# Side-chain changes in an antibody Fv designed against RuvC

The target is crossover junction endodeoxyribonuclease RuvC from Nitrospirota.

Target sequence: MRILGIDPGSIKCGYGLIEATTPNPSLFYLSSGRIILSARKPLHIRLQELYTSLIDVISEYKPDEIVIEKIFFAKSVRVALSLGHTRGVVLLAASLTGIPIYEYSALEVKKAVVGYGRADKNQVQKLVKEILNIKHLLSSDSADAIALAICHANTKQIQHPSPIYRFTKQI

Starting Fv, with VH and VL each numbered sequentially: VH: EVQLQQSGPELVQPGASVKISCKTSGYEVPILVSHWVKQSHGKSLEWIGGINRIVGRTSYKQSFKDKATLTVDKSSSTAYMELNSLTSEDSAVYYCATIGLVYWGQGTLVTVSA VL: DILLTQSPAILSVSPGERVSFSCRASQSVDDDLHWFQQRINGSPRLLIEYTSRSVSGIPSRFSGSGSGTDFTLTINSVESEDIADYYCQQDSYGSITFGSGTKLEIK

Predicted structure:
């Protein structure tokens, strides 16, 4: 089972890919990275590049499930719209590839990784590296994306996780 | 389905120690955080602490820091809680729980008799 | 630590009645408040998570509401199998806290 976590941002989009194996349960780090949305280009071109990069990641690693952070209220309209644009591209990519998509709040991710909802972001990122035995440097965006994937892997063991967007069931 | 099997009841003398086990089975993904909870007879539930089963990092409620020690054996998928210097106030049912507090063990009765 | 105060300590109702359990937090836990059932000689069972989110396998007669500091668990038509102790629980602030509990009795 391959799980792709995505942390969409206004200028960067972090991703993290893990594998959960059965019948010998283990979590493996597969890949992570950032997709940079060049401010020198028009918005519609930046979004096209984000989509193309996401499709390339999906084609290379063939995730079974995609996970994103649950939307929350931004402080400004400009920030909210920017996050909405990048989030919309992620949703489109998941829909067109037929991959089920799930979402979790920051509190849910922190509880799964640390054990309580108001954990320090640095605690989450440190534990992500320790849980997956990652020896190299991670960006904060990538670490957050990996944390989403870990949270989903752990939470889906509860018998009935509710996907927000299932291609076949929402129509 | 995830199941937690705890060790059986313990009858112990004051001042002794006891070590309770919690074996996890039926998981498809490694268990991350497990919690331990105390329930004295006729009373509410009290969180003791938690352990990350992968890295062994622990957290404790302050009142249990000198009473309980949480450990994990990764090879057997078993978490342990050791209670030291037992008194009659430590007589209770002790639970382990995981995936937050979704899956619970059956409980382990500890009786400290004079 | 966050203190969770449940009231009343005992609820005594007839089958088919609607019943509500109250939980008050000493400071805001946003929606990070959960409800558990514990039958005699049983382990705790999660009923409602995150204030109002349904849990799979739990009868639809159970529902939750509230926010911040004041929370309610409701059984819209009590059944005899609902005889149990009920606890609220929070896990927001670096420790886990349970409420004092409310015992449900059937007349």

All structures and binding effects here are model predictions, so experiments might show something different.

## VH loops around target Gln157

Candidate 1 changes VH valine 29 to glutamate. In the starting design, this CDR-H1 valine rests against target Leu27, Ala153 and Gln157, with a backbone hydrogen bond to the glutamine. What is the expected effect on binding?

Result: Binding is predicted to be greatly diminished. No reliable bound arrangement emerges, so the new contacts are unknown. A likely explanation is the cost of moving a charge out of water into largely nonpolar surroundings. The starting design remains the parent, the best design so far.

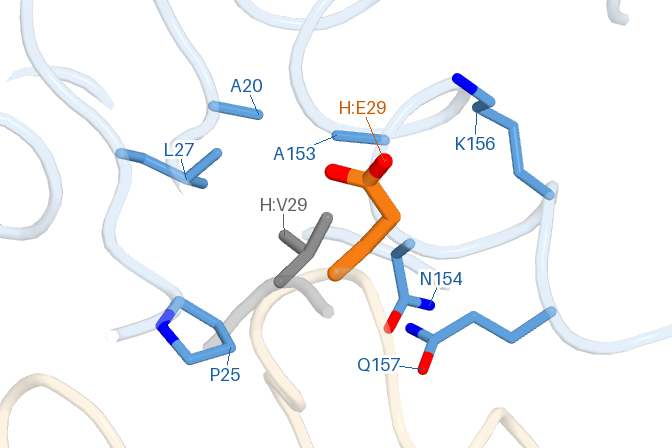
VH valine 29 to glutamate, with the old side chain gray, the new one orange, and target residues including Leu27, Ala153 and Gln157 blue. Dashes in these pictures mark polar contacts in a single prediction; the text counts only contacts that most of the models share.

Candidate 2 changes VH isoleucine 99 to leucine in CDR-H3, where the isoleucine contacts target Gln157 and Ile158. Is this version a better binder than the parent?

Result: Yes, it is predicted to be the better binder. Leu99 keeps both contacts and adds target Asn154, although VL Ser92 loses a hydrogen bond to target Arg118. Moving the side chain's branch outward probably improves its fit against this helix. The change is carried forward.

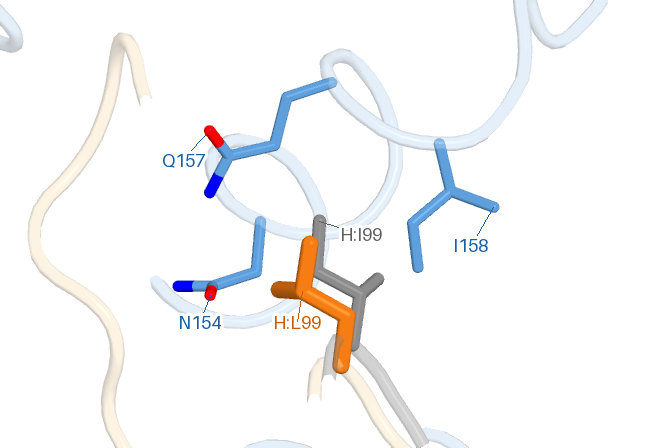
VH isoleucine 99 to leucine, with target Asn154, Gln157 and Ile158.

## The target loop from Gly115 to Arg118

Candidate 3 changes VL serine 92 to phenylalanine. This CDR-L3 serine lies against target Arg118, and their backbones share a hydrogen bond. Is the candidate a worse binder than the parent?

Result: Yes, it is predicted to bind worse. Phe92 contacts target Leu107, Gly117 and Arg118, with backbone bonds to the latter two, and VL Asp32 settles against target Lys111. However, VL Asp30 loses its salt bridge to target Arg118, and VH Val33 loses contact with target Gly115. Accommodating the ring may cost more than its contacts repay. Serine stays.

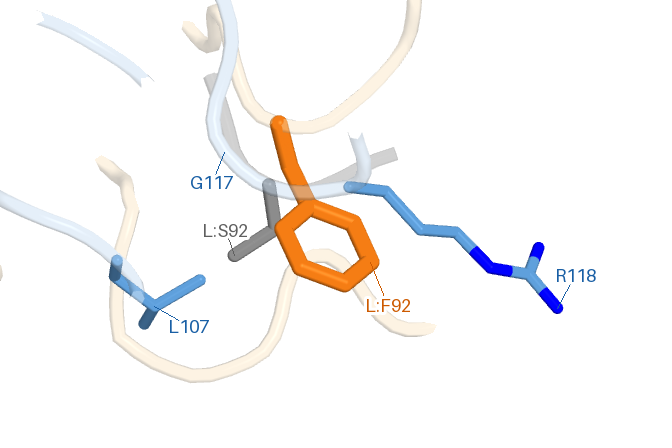
VL serine 92 to phenylalanine, with target Leu107, Gly117 and Arg118.

Candidate 4 changes VL aspartate 30 to glutamine in CDR-L1, where the aspartate forms a salt bridge with target Arg118. Would this swap be an upgrade for binding?

Result: No, the prediction is more of a wash. The salt bridge disappears, and Gln30 only grazes target Phe72. This suggests that the charge pair contributes little overall, as often happens when water competes for both partners. The parent stands.

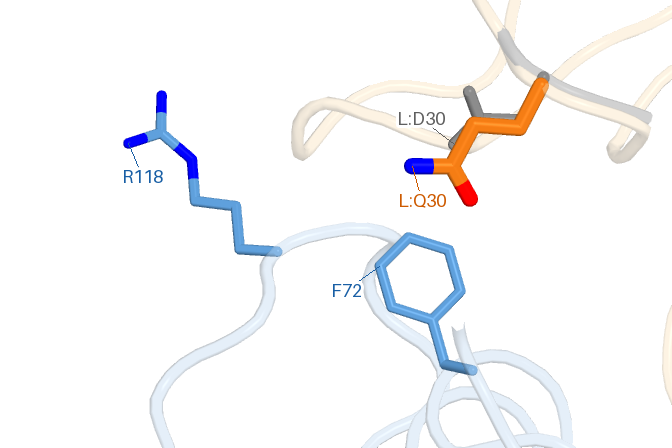
VL aspartate 30 to glutamine, with target Phe72 and Arg118.

Candidate 5 changes VL serine 92 to glutamine, again replacing the residue that touches target Arg118 and bonds to its backbone. How does it compare with the parent?

Result: It is expected to roughly match the parent. Gln92 still lies against target Arg118 but lacks the backbone bond. A longer side chain is thus tolerated, so the trouble with phenylalanine may be its rigid bulk. The change is not kept.

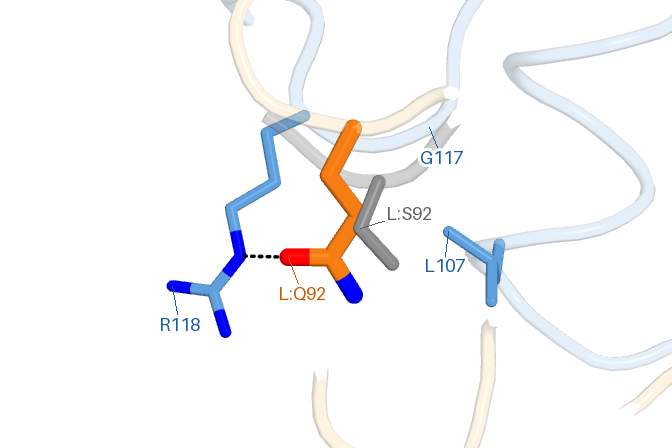
VL serine 92 to glutamine, with target Leu107, Gly117 and Arg118.

Candidate 6 changes VH valine 33 to leucine in CDR-H1, where the valine sits against target Gly115. What binding outcome should be expected?

Result: Predicted binding improves. Leu33 lightly brushes the target from Lys111 through Gly115. VL Ser92 trades its packing against target Arg118 for a hydrogen bond, while target Lys111 loses its salt bridge to VL Asp32 and its hydrogen bond to VL Tyr50. Leucine's reach may help, but these mixed shifts do not clearly explain the gain. This candidate becomes the parent.

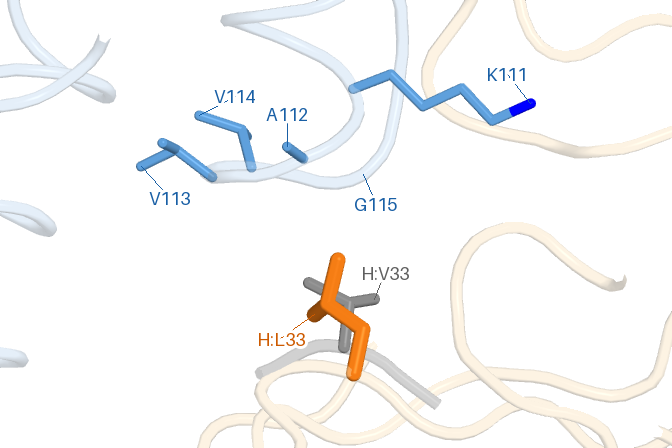
VH valine 33 to leucine, with target Lys111 through Gly115.

## VH contacts at target Pro25 and Glu130

Candidate 7 changes VH tyrosine 27 to phenylalanine, removing the hydroxyl from a CDR-H1 side chain that leans on target Pro25. Does this version bind better than the parent?

Result: No, it is modelled as a poorer binder. Phe27 still meets target Pro25, but VH Leu99 loses contact with target Gln157. The hydroxyl may help position the binder indirectly, though it shows no hydrogen bond to the target. Tyrosine is retained.

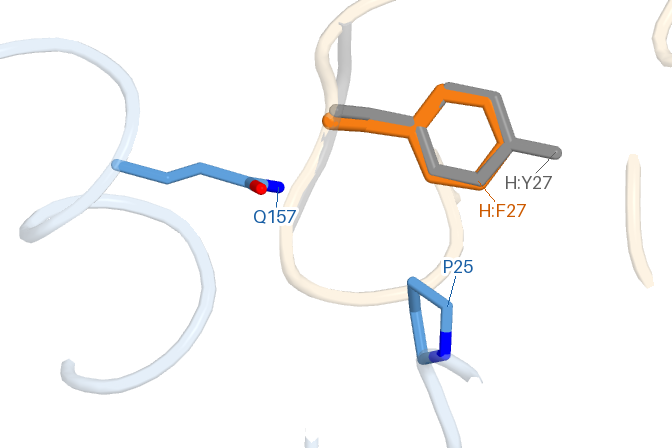
VH tyrosine 27 to phenylalanine, with target Pro25 and Gln157.

Candidate 8 changes VH valine 55 to proline in CDR-H2, where the valine touches target Glu130. Is binding worse after this change?

Result: Yes, computed binding is worse. Pro55 keeps the contact, and VL Tyr50 gains one with target Leu107, so the contacts do not account for the decline. Proline restricts the backbone and removes its amide hydrogen, which may strain this loop. Valine stays.

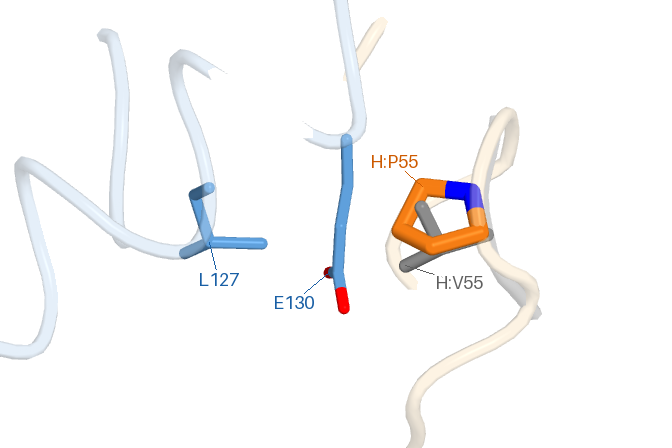
VH valine 55 to proline, with target Leu127 and Glu130.

Candidate 9 changes VH proline 30 to tyrosine. In the parent, this CDR-H1 proline nestles against target Pro25 and Ser26. Would tyrosine be an upgrade?

Result: No, it is a large predicted downgrade, and the binder cannot be placed on the target with confidence. The bigger ring may not fit, or the loop may depend on proline's rigidity. The change is dropped.

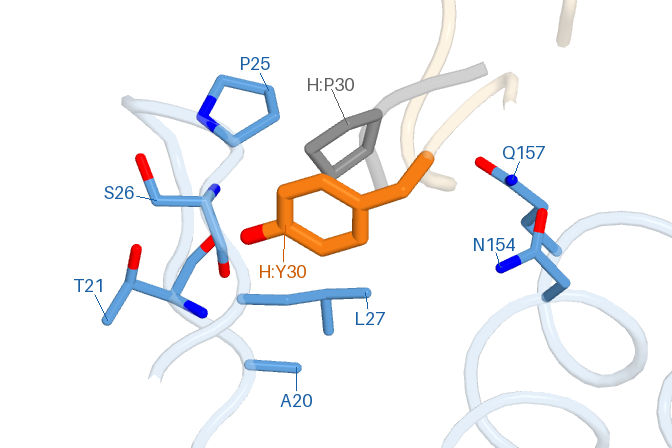
VH proline 30 to tyrosine, overlaid on the parent's pose, with target Pro25, Ser26 and Leu27.

## CDR-L3 at target Tyr116

Candidate 10 changes VL glycine 94 to glutamate. The glycine makes only glancing contact with target Tyr116. How does this candidate measure up to the parent?

Result: It is predicted to outperform the parent. Glu94 now rests against target Tyr116, with no salt bridge to the target. The gain plausibly comes from giving the aromatic ring a side chain to lie against, and whether the charge matters is untested. The change is carried forward.

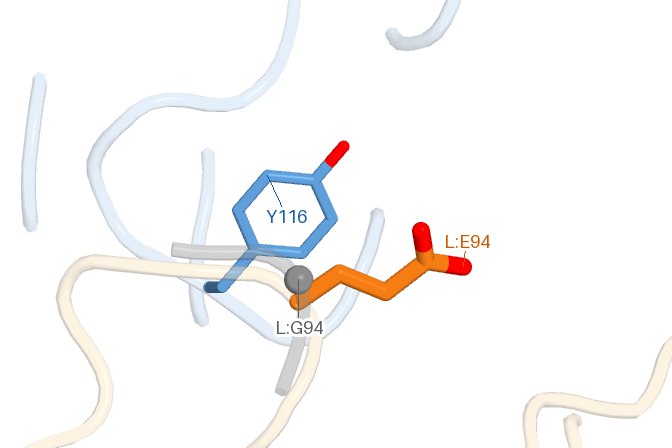
VL glycine 94 to glutamate, with target Tyr116.

## CDR-H1 and CDR-H3 against the target helices

Candidate 11 changes VH valine 29 to phenylalanine. The valine still contacts target Leu27, Ala153 and Gln157, with its backbone bond to Gln157. What is the expected effect on binding?

Result: Predicted binding is about unchanged. Phe29 keeps its interactions with target Gln157 but exchanges Leu27 and Ala153 for Met1, Ala20 and Lys156. VH Pro30 and Leu32 gain backbone hydrogen bonds to target Gln157 and Asn154, respectively, and VH Leu32 also reaches target Ile150. Gains and losses apparently cancel. Given the glutamate result, this site seems to accept nonpolar bulk more readily than negative charge. The parent keeps valine.

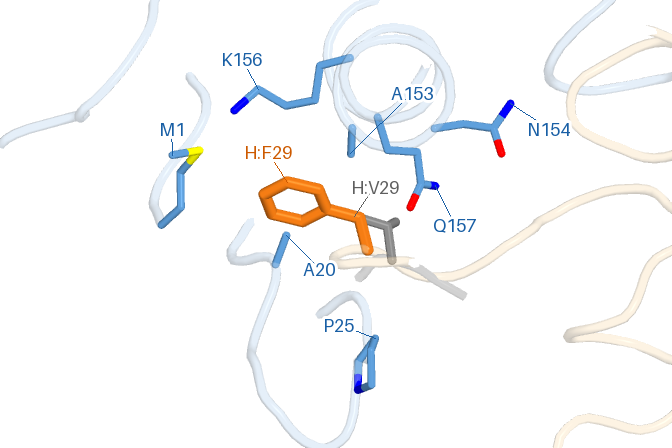
VH valine 29 to phenylalanine, with target Met1, Ala20, Ala153, Lys156 and Gln157.

Candidate 12 changes VH leucine 32 to aspartate in CDR-H1, where the leucine fits against target Ile131 and Asn154. Is this version the better binder?

Result: No, it is predicted to be far poorer. Asp32 loses target Ile131 and scarcely reaches Asn154, while VH Val29 loses target Leu27. New contacts from VH Val55 to target Ile131, and from VH Leu99 to target Lys111 and Ala112, do not compensate. A short, charged side chain probably cannot replace leucine's hydrophobic packing. Leucine stays.

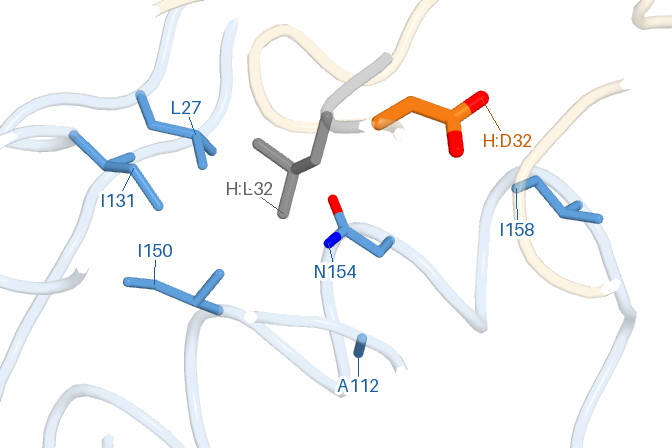
VH leucine 32 to aspartate, with target Leu27, Ile131 and Asn154.

Candidate 13 changes VH glycine 100 to asparagine in CDR-H3, where the glycine just skims target Lys111. Does it bind worse than the parent?

Result: No, it is expected to bind about the same. Asn100 makes fuller contact with target Lys111 but forms no hydrogen bond to it. The extra packing may merely offset the cost of shielding a polar amide from water. Glycine is retained.

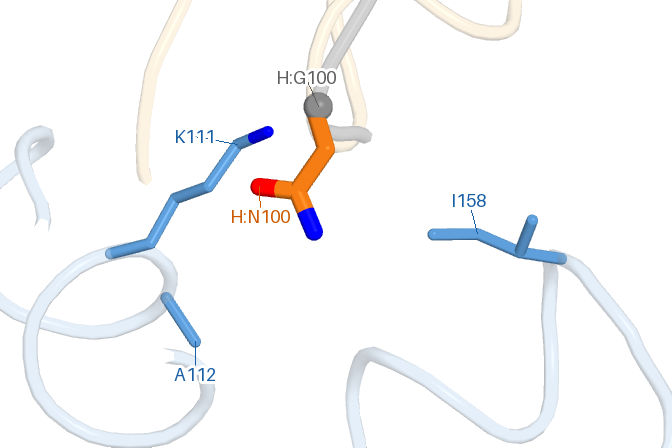
VH glycine 100 to asparagine, with target Lys111, Ala112 and Ile158.

Candidate 14 changes VH glutamate 28 to threonine. This CDR-H1 glutamate hydrogen-bonds through its backbone to target Gln157. Would the swap be an upgrade?

Result: No, it is a wash in the prediction. Thr28 makes the same bond, and the side chain probably matters little because the backbone supplies the contact. The parent is unchanged.

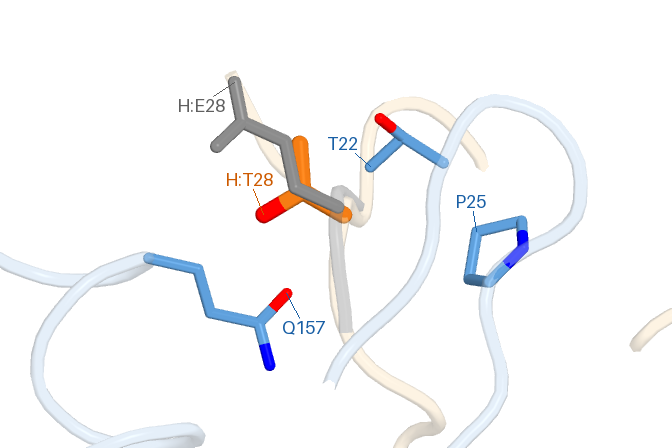
VH glutamate 28 to threonine, with target Thr22, Pro25 and Gln157.

## The whole interface

The best design is candidate 10, which combines VH isoleucine 99 to leucine, VH valine 33 to leucine and VL glycine 94 to glutamate. It is predicted to bind far better than the starting design, with a confidently modelled interface.

Final Fv: VH: EVQLQQSGPELVQPGASVKISCKTSGYEVPILLSHWVKQSHGKSLEWIGGINRIVGRTSYKQSFKDKATLTVDKSSSTAYMELNSLTSEDSAVYYCATLGLVYWGQGTLVTVSA VL: DILLTQSPAILSVSPGERVSFSCRASQSVDDDLHWFQQRINGSPRLLIEYTSRSVSGIPSRFSGSGSGTDFTLTINSVESEDIADYYCQQDSYESITFGSGTKLEIK

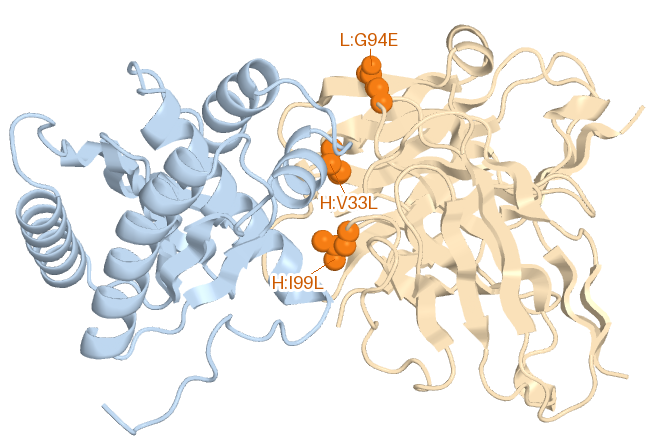
The final complex, with the target pale blue, the binder pale orange and the side chains that differ from the start as orange spheres.

The predictions favor a nonpolar VH surface: valine or phenylalanine at 29 beside target Gln157, Leu32 against target Ile131 and Asn154, and Leu99 along target Asn154, Gln157 and Ile158. Within VH, they also prefer leucine to valine at 33 and favor keeping Tyr27, Pro30 and Val55.

In VL, they favor glutamate over glycine at 94, against target Tyr116, and a small or flexible polar residue at 92. Salt bridges from VL Asp91 to target Lys111 and from VL Arg53 to target Glu108 appear in both the starting and final models, though their importance is untested. VH 28, VH 100 and VL 30 each tolerate the one alternative tried.

The predictions argue most strongly against acidic side chains at VH 29 and 32 and tyrosine at VH 30. They also disfavor proline at VH 55 and phenylalanine at VH 27 or VL 92, even where the new residue keeps or adds contacts.